Substitutions in a nanobody designed against a MaoC domain dehydratase

The target is a MaoC domain protein dehydratase from an unclassified Caulobacter, and the sequence shown may be one domain of the protein. Its site consists mainly of β-strands and an adjoining loop.

Target sequence: MAGRYFDDWAVADRLAHEIRRTVTETDNLLFSVMTHNPQPLHLDVEAAKASEFGRILVNGTFTFALMIGLSVGDTTLGTLVANLGYDNLVMPAPVFIGDTMHAETEVTALKDSRSRPTAGLVTFTHRLLNQRDEVVCSCLRTALVRRRP

Starting nanobody (VHH): QVQLQESGGGLVAAGGSLRLSCAASGNTKGLVEMGWYRQAPGKERELVASILINGDADYADSVKGRFTISRDNAKNTVYLAMASLKPEDTAVYYCAADDAENLPSTTDDEESWNYWGQGTQVTVSS

Backbone model:
């Protein structure tokens, strides 16, 4: 179990997650089809060539899912009760097939939960960066995290 | 900013029922936890019930089985259904809320909520 209990977090804790992940054509295709997103920008090479991007634009919702996934192992793996919400999701820069992603997380708030005394609330700020260290996705995640037994 | 407005208080006979409402307005996205406090004359304010956005709830021992907290996330409103009311339930009832972006850093203060309402009076006559 690699996640931390609520008791082990402090405000301003920062993590640079170690796993790097190259976005593949298969990732974008399968995610878009599985989620019924038919946008030609993601799926039609000829439409994408004609666009202002000049090539296939990776589905932004895949990018969001990847950002969260890269953070789980070091944050809440095995200690999560539930994710309560995501806020302030933005995609400041495009993602293309072949881009290599890495993630960073900061703890911006902690609070005891009065509604679930065996857990606490952790507010994470997540960022996804490309191989040039440009931010391509960010959000706020509010998690209900177990206290140490 | 978030404003909380309580309603539904009043005078009720012992054994009766009331339903309190608390409507949140303003920048209300992400109200992650809401709760009800009460303060009787000459007493400290006490937590009555609280509820997370996912529906998890907890109650003070003195009200378990008689009070039910619920929330309507679409309306940003929390409710307190009070049944089998006793004279000792007489108090001003206050709504409190936290949002995800402004969670307080302190972990031990029951009164460290981001937002508080003005209160509504509940009086239970014998």
């Amino acid at each position: 179990m690699a996640g931390r209990y609520f008791d082990d977090w402090a405000v301003a804790d920062r993590l640079a997650h170690e796993i790097r992940r190259t976005v593949t054509e298969t990732d974008n295709l399968l995610f878009s089809v599985m989620t019924h997103n038919p946008q030609p920008l993601h799926l039609d090479v000829e439409a994408a060539k004609a666009s202002e991007f000049g090539r296939i634009l990776v589905n932004g919702t895949f990018t969001f899912a990847l950002m969260i996934g890269l953070s789980v192992g070091d944050t809440t793996l095995g200690t999560l009760v539930a994710n309560l919400g995501y806020d302030n999701l933005v995609m400041p820069a495009p993602v293309f097939i072949g881009d290599t992603m890495h993630a960073e997380t900061e703890v911006t708030a902690l609070k005891d939960s009065r509604s679930r005394p065996t857990a606490g609330l952790v507010t994470f700020t997540h960022r996804l960066l490309n191989q040039r260290d440009e931010v391509v996705c960010s959000c706020l995640r509010t998690a209900l995290v177990r206290r140490r037994p | 900013q978030v404003q909380l407005q309580e309603s539904g208080g009043g005078l009720v006979a012992a054994g009766g029922s009331l339903r309190l409402s608390c409507a949140a307005s303003g920048n209300t996205k992400g109200l992650v936890e809401m709760g009800w406090y009460r303060q009787a004359p000459g007493k400290e304010r006490e937590l009555v019930a609280s509820i997370l956005i996912n529906g998890d709830a907890d109650y003070a021992d003195s009200v378990k089985g008689r009070f039910t907290i619920s929330r309507d996330n679409a309306k940003n409103t929390v409710y307190l259904a009070m049944a089998s009311l006793k004279p000792e339930d007489t108090a001003v009832y206050y709504c409190a809320a936290d949002d995800a972006e402004n969670l307080p850093s302190t972990t031990d203060d029951e009164e460290s909520w981001n937002y508080w309402g003005q209160g509504t009076q509940v009086t239970v006559s014998s």

All structures and outcomes here are computed predictions that have not been verified by measurement. Numbering runs sequentially along each chain rather than by an antibody scheme, and residues belong to the binder unless marked as the target's. Each mutant is made from, and compared with, the baseline, meaning the best design so far.

1. Problem: How does Asp58→Asn/Pro104→Thr compare with the starting design? Solution: It is predicted to be beneficial and becomes the baseline. In CDR2, Asp58 rests against target Ser115. Asn58 keeps that contact, reaches target Pro117 and hydrogen-bonds to the backbone of target Arg114, while Thr104 in CDR3 makes no lasting contact. An amide can donate a hydrogen bond where a carboxylate cannot, which may explain the gain, although neither substitution is tested alone.

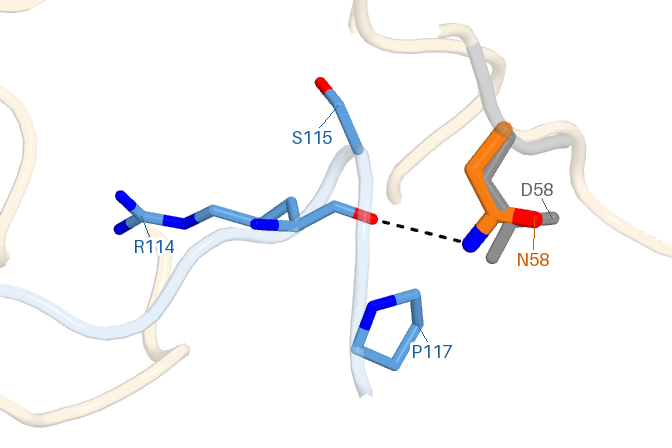
Asp58→Asn, with the old side chain in gray, the new one in orange, and target Arg114, Ser115 and Pro117 in blue. In every panel, a dashed line is a polar contact in that particular model; some don't hold up in repeat predictions, and the text doesn't count them.

2. Problem: What is the effect of Ser50→Asn/Leu103→Thr? Solution: The mutant is inferior by the score, so the baseline stands. Ser50 in CDR2 hydrogen-bonds to target Ser115, whereas Asn50 merely lies against the same loop. In CDR3, Leu103 contacts target Ala109 and Lys111, which the shorter threonine only grazes. Either loss could be responsible.

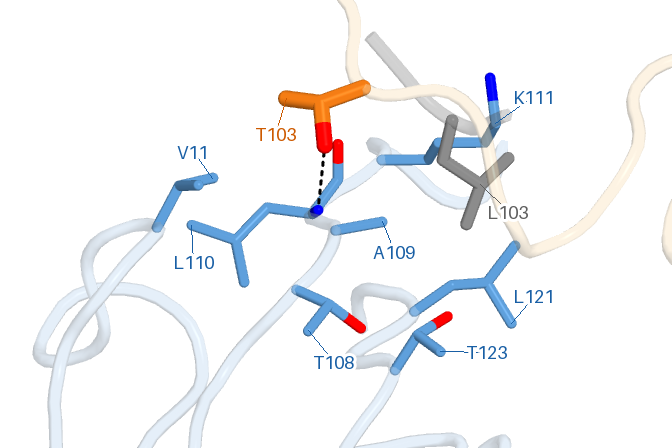
Leu103→Thr beside target Thr108, Ala109, Leu110 and Lys111.

3. Problem: How does Asp98→His/Ser105→Ile fare? Solution: It is predicted to be strongly deleterious and is dropped. In the baseline's CDR3, Asp98 forms salt bridges with target Lys111 and Arg114, while Ser105 only brushes target Leu110. The mutant cannot be placed reliably on the target, so its contacts are unknown, but losing a negative charge beside basic residues is a plausible cause.

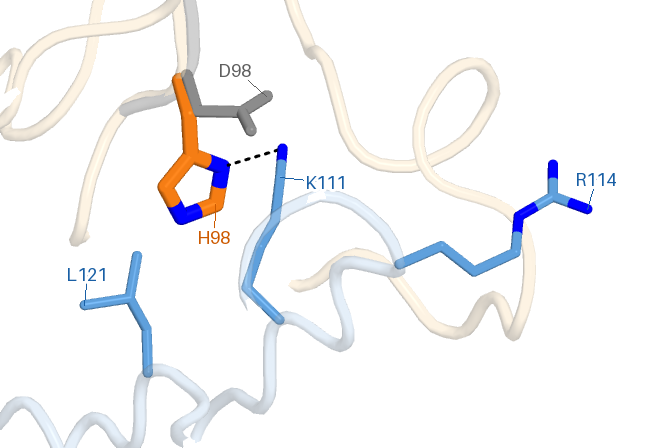
Asp98→His with target Lys111, Arg114 and Leu121.

4. Problem: What follows from Ile51→Trp/Leu103→Ser? Solution: The pair is predicted to be neutral and is not adopted. Position 51 in CDR2 bonds to target Ser115 through its backbone, which tryptophan does as well. Ser103 retains contact with target Ala109 but not Lys111. Leucine thus seems dispensable here, pointing to Ser50→Asn as the likelier cost in mutant 2.

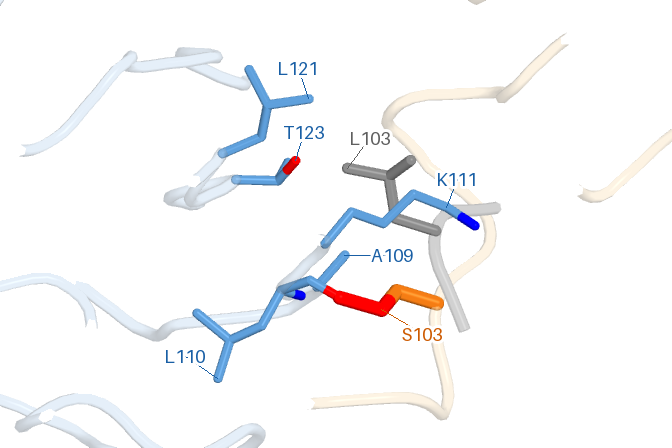
Leu103→Ser near target Ala109, Leu110 and Lys111.

5. Problem: What does Glu33→Gly/Asp98→Lys do? Solution: By the score it is far inferior, and the baseline stays. Glu33 in CDR1 hydrogen-bonds to target Ser113, Ser115 and the loop backbone, using a side chain that glycine lacks. Lys98 brings a positive charge to a position facing target Lys111 and Arg114. No dependable complex emerges, and either substitution might be enough to cause that.

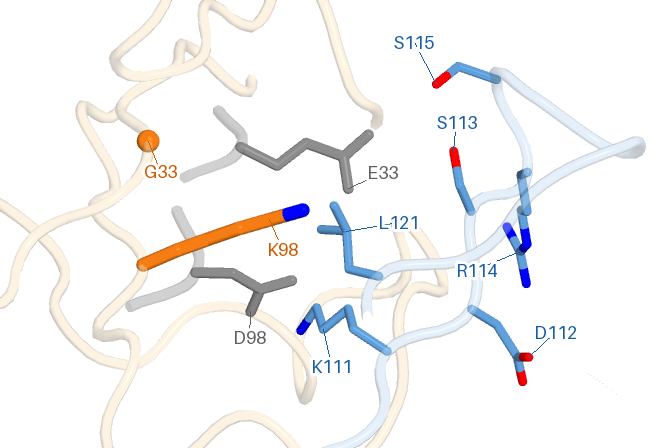
Glu33→Gly/Asp98→Lys with the target stretch from Lys111 to Ser115.

6. Problem: How does Asn58→Asp/Ser105→Arg compare with the baseline? Solution: It is predicted to be deleterious and is set aside. Arg105 gains hydrogen bonds to the backbones of target Trp9 and Leu110, but restoring Asp58 gives up the bond to target Arg114 and the contact with target Pro117. Together with mutant 1, this suggests a preference for the amide at 58, though arginine may carry its own cost.

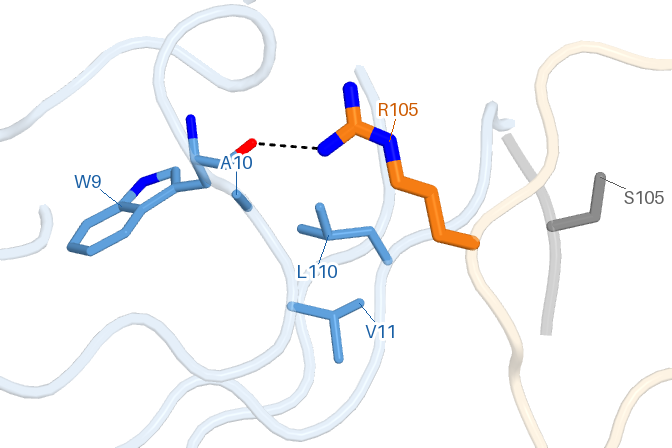
Ser105→Arg near target Trp9, Ala10, Val11 and Leu110.

7. Problem: What results from Glu101→Leu/Asp108→Gly/Glu111→Leu? Solution: The mutant is superior by the score, and all three CDR3 substitutions are carried forward. Glu101 hydrogen-bonds to target Asn88 and touches target Leu140, whereas Leu101 lies against target Asp87. Gly108 makes a backbone hydrogen bond to target Asp112, which Asp108 hardly reaches. Position 111 has no stable contact in either form. Removing acids near the target's aspartates may relieve repulsion, but the credit cannot be divided.

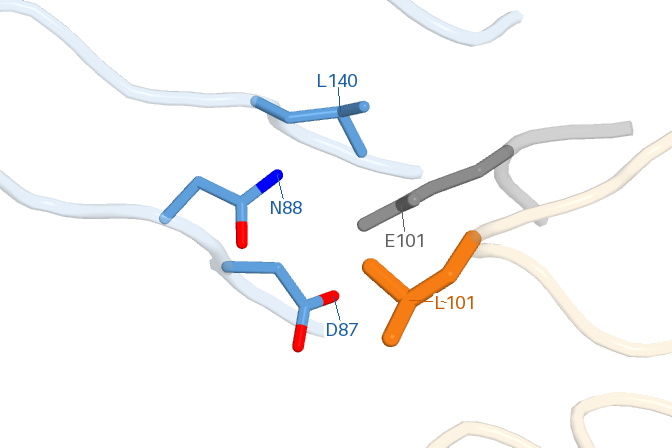
Glu101→Leu with target Asp87, Asn88 and Leu140.

8. Problem: What is predicted for Leu52→Trp/Asn58→Phe? Solution: A strongly deleterious effect is predicted, and neither is kept. In CDR2, Leu52 fits against target Ser115 and Leu144, and Asn58 bonds to the backbone of target Arg114. The mutant has no trustworthy placement. Its large rings may crowd the target loop, and the phenylalanine side chain cannot replace the amide's hydrogen bond.

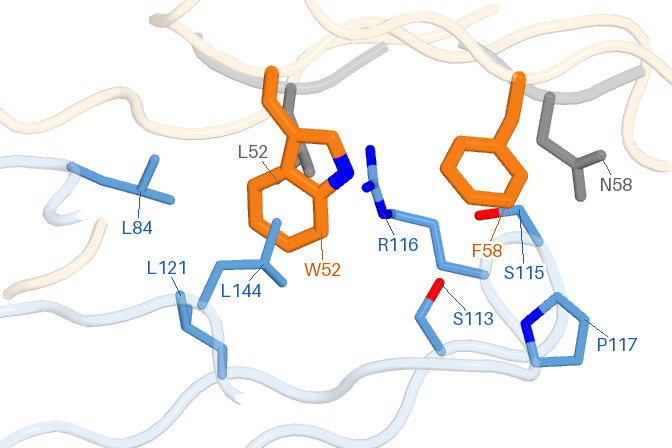
Leu52→Trp/Asn58→Phe among target Ser115, Pro117, Leu121 and Leu144.

9. Problem: How does Asn54→Ser/Asp56→Gly/Gly108→Leu perform? Solution: It is far inferior by the score and is discarded. In CDR2, Ser54 nearly loses the contact that Asn54 makes with target Leu84, and Gly56 forfeits the salt bridge to target Arg116. Leu108 trades a backbone hydrogen bond for contact with target Lys111 and Asp112. The lost polar interactions probably outweigh the added packing.

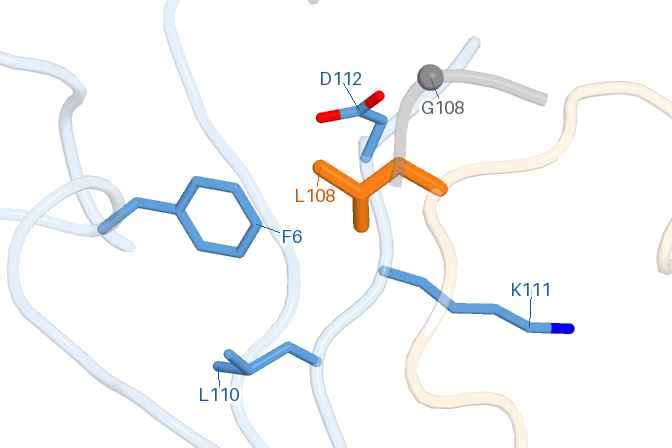
Gly108→Leu beside target Phe6, Leu110, Lys111 and Asp112.

10. Problem: What is the effect of Asn102→Val/Ser105→Thr? Solution: The pair is predicted to be beneficial and joins the baseline. Asn102 has no consistent contact, but Val102 bonds through its backbone to target Lys111, as Thr104 now does. Thr105 keeps serine's hydrogen bond to the backbone of target Leu110 and, with an extra methyl group, nestles against target Val11 and Leu110. Both new residues are β-branched and may steady CDR3 along the strand, offsetting the loss of Asp98's salt bridge to target Lys111.

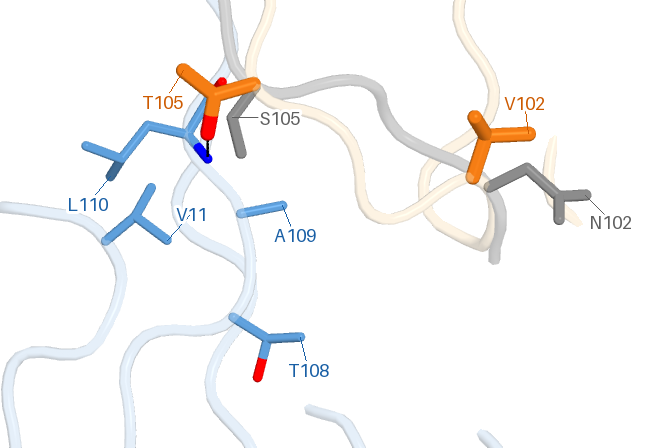
Asn102→Val/Ser105→Thr with target Val11, Thr108, Ala109 and Leu110.

11. Problem: How does Asn54→Leu/Thr107→Val fare? Solution: It is inferior by the score, leaving the baseline unchanged. Leu54 still meets target Leu84, and Val107 in CDR3 keeps threonine's contacts with target Phe6, Leu110, Lys111 and Asp112. These local contacts do not explain the decline. Elsewhere, Val32 loses touch with target Leu121, and Leu47 and Ser50 with target Arg114.

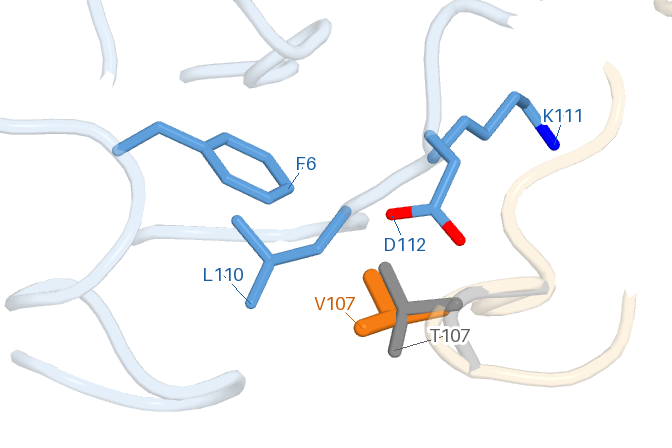
Thr107→Val with target Phe6, Leu110, Lys111 and Asp112.

12. Problem: What does Asn54→Leu/Thr106→Ser/Thr107→Val do? Solution: This set is predicted to be deleterious and is not retained. Ser106 preserves the backbone pairing with target Leu110, and Leu54 stays on target Leu84, but Val107 no longer reaches target Lys111 or Asp112. The losses at Val32, Leu47 and Ser50 recur, suggesting a cause shared with mutant 11.

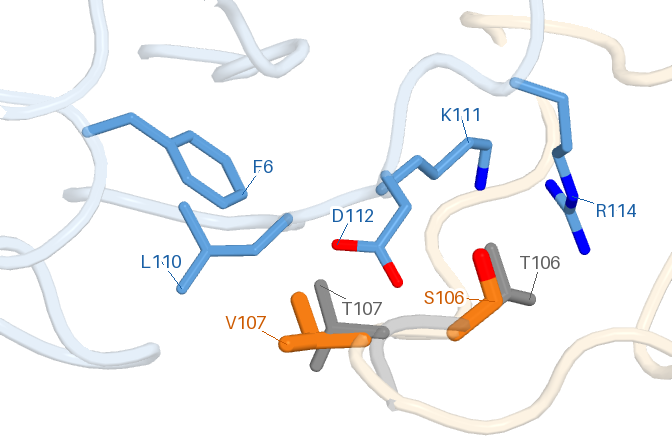
Thr106→Ser/Thr107→Val near target Phe6, Leu110, Lys111 and Asp112.

13. Problem: What follows from Asn54→Leu/Thr107→Ile? Solution: The result is inferior by the score, and the baseline holds. Ile107 keeps threonine's partners except target Lys111, Leu54 remains beside target Leu84, and the same contacts disappear elsewhere. Leu54 is the common suspect, although each of these mutants also removes the hydroxyl at 107.

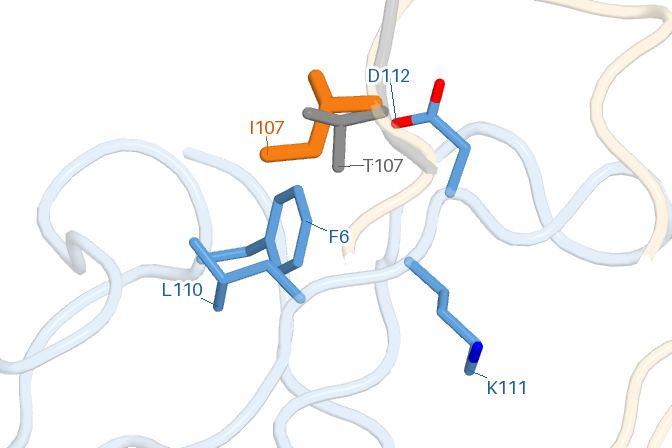
Thr107→Ile beside target Phe6, Leu110, Lys111 and Asp112.

14. Problem: How does Leu52→Asn/Thr107→Val compare with the baseline? Solution: It is predicted to be deleterious and is dropped. Asn52 hydrogen-bonds to target Ser115 but abandons target Leu121 and Leu144, while Val107 loses target Asp112. Val32 also parts from target Leu84 and Leu121. A polar amide probably suits this cluster of leucines less well than Leu52 does.

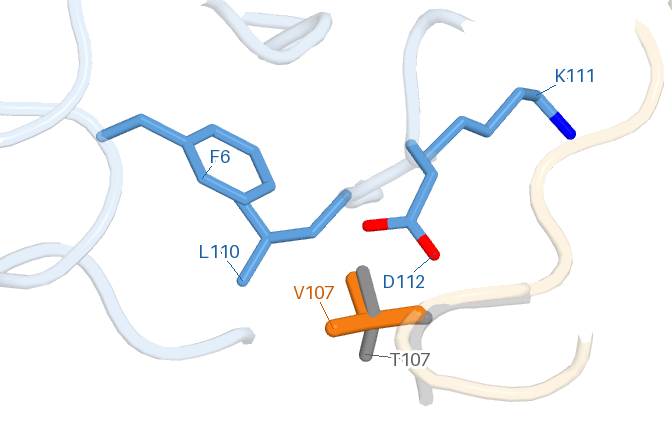
Thr107→Val shown with target Phe6 and Leu110 through Asp112.

15. Problem: What results from Leu52→Asn/Asn54→Leu/Ser112→Gly? Solution: By the score the mutant is far inferior, so nothing is carried forward. Asn52 again lacks leucine's hydrophobic contacts, though Leu54 touches target Ala82 as well as Leu84. In CDR3, the backbone hydrogen bond from Ser112 to target Arg114 fades to a glancing contact, perhaps because glycine makes the chain more flexible.

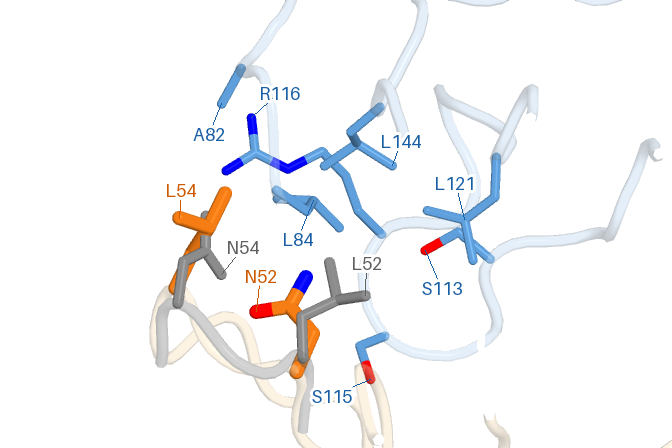
Leu52→Asn/Asn54→Leu among target Ala82, Leu84, Ser115, Leu121 and Leu144.

16. Problem: What is predicted for Asn54→Leu/Ser112→Gly? Solution: The pair is predicted to be strongly deleterious and is rejected. Leu54 maintains contact with target Leu84, while Gly112 again loses the bond to target Arg114. A large drop therefore occurs even with Leu52 intact. The smaller declines of mutants 11 to 13, which also carry Leu54, suggest that glycine adds a cost.

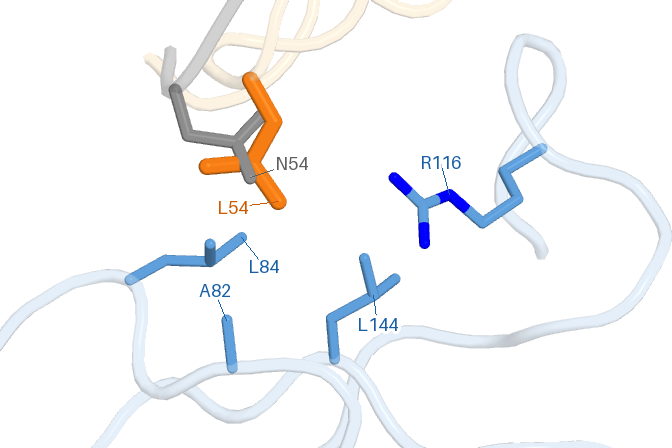
Asn54→Leu near target Ala82, Leu84, Arg116 and Leu144.

17. Problem: How does Ala57→Thr/Thr107→Val perform? Solution: It is predicted to be neutral, and the baseline is kept. Position 57 in CDR2 only skims target Ser115 with either side chain. Val107 loses target Asp112 but holds target Phe6, Leu110 and Lys111. Valine, similar in shape to threonine, appears tolerated, which implicates Leu54 in mutant 11 and Asn52 in mutant 14.

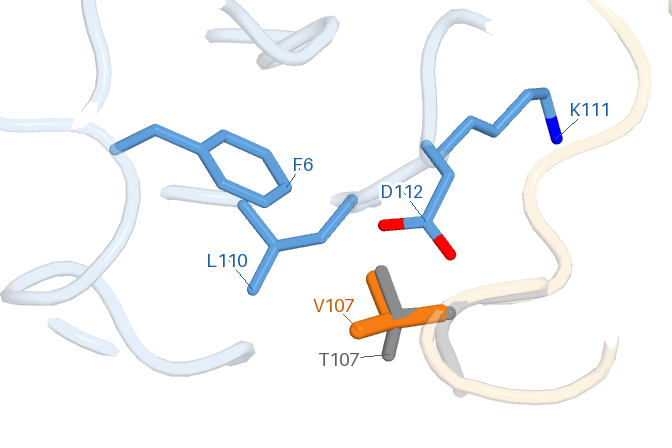
Thr107→Val alongside target Phe6, Leu110, Lys111 and Asp112.

18. Problem: What is the effect of Leu52→Asn/Asp98→Leu? Solution: It is far inferior by the score and is not adopted. The substitutions remove both the leucine that meets target Leu121 and Leu144 and the carboxylate that pairs with target Arg114. No reliable arrangement is found, as with every other mutant replacing Asp98, which suggests that this acid helps position the binder.

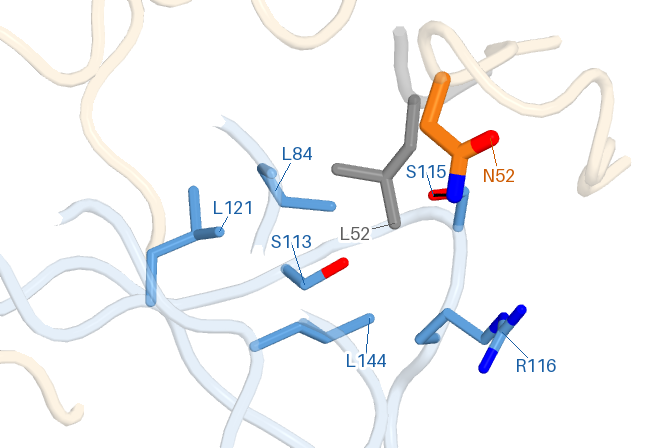
Leu52→Asn with target Leu84, Ser115, Leu121 and Leu144.

The best design overall is mutant 10, which is far superior to the start by the score and has a confidently predicted interface. It carries Asp58→Asn/Glu101→Leu/Asn102→Val/Pro104→Thr/Ser105→Thr/Asp108→Gly/Glu111→Leu.

Final sequence: QVQLQESGGGLVAAGGSLRLSCAASGNTKGLVEMGWYRQAPGKERELVASILINGDANYADSVKGRFTISRDNAKNTVYLAMASLKPEDTAVYYCAADDALVLTTTTGDELSWNYWGQGTQVTVSS

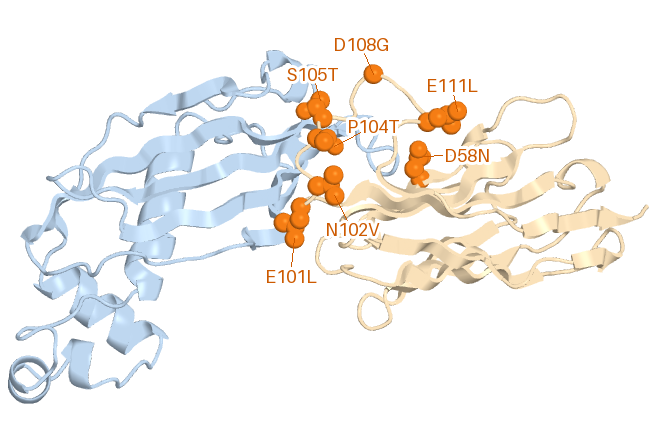
The final complex, with the target in pale blue, the binder in pale orange, and side chains that differ from the start as orange spheres.

Around the target loop from Ser113 to Pro117, the predictions favor hydrogen-bonding side chains: glutamate at 33, a small serine at 50 and asparagine at 58. They favor acids facing basic residues, with Asp56 at target Arg116 and Asp98 at target Arg114, but uncharged residues at 101 and 108, near target Asp87 and Asp112.

The hydrophobic patch of target Leu84, Leu121 and Leu144 appears to suit the aliphatic Val32, Leu52 and Ile53. Along target Leu110 and Lys111, the predictions favor a CDR3 held by backbone hydrogen bonds, with compact β-branched residues at 102, 105 and 107.

Because the substitutions come in groups, these preferences remain inferences. Within that limit, the predictions argue against removing the acids at 33, 56 or 98, placing bulky rings at 52 and 58 together, and introducing asparagine at 50 or 52, leucine at 54 or glycine at 112.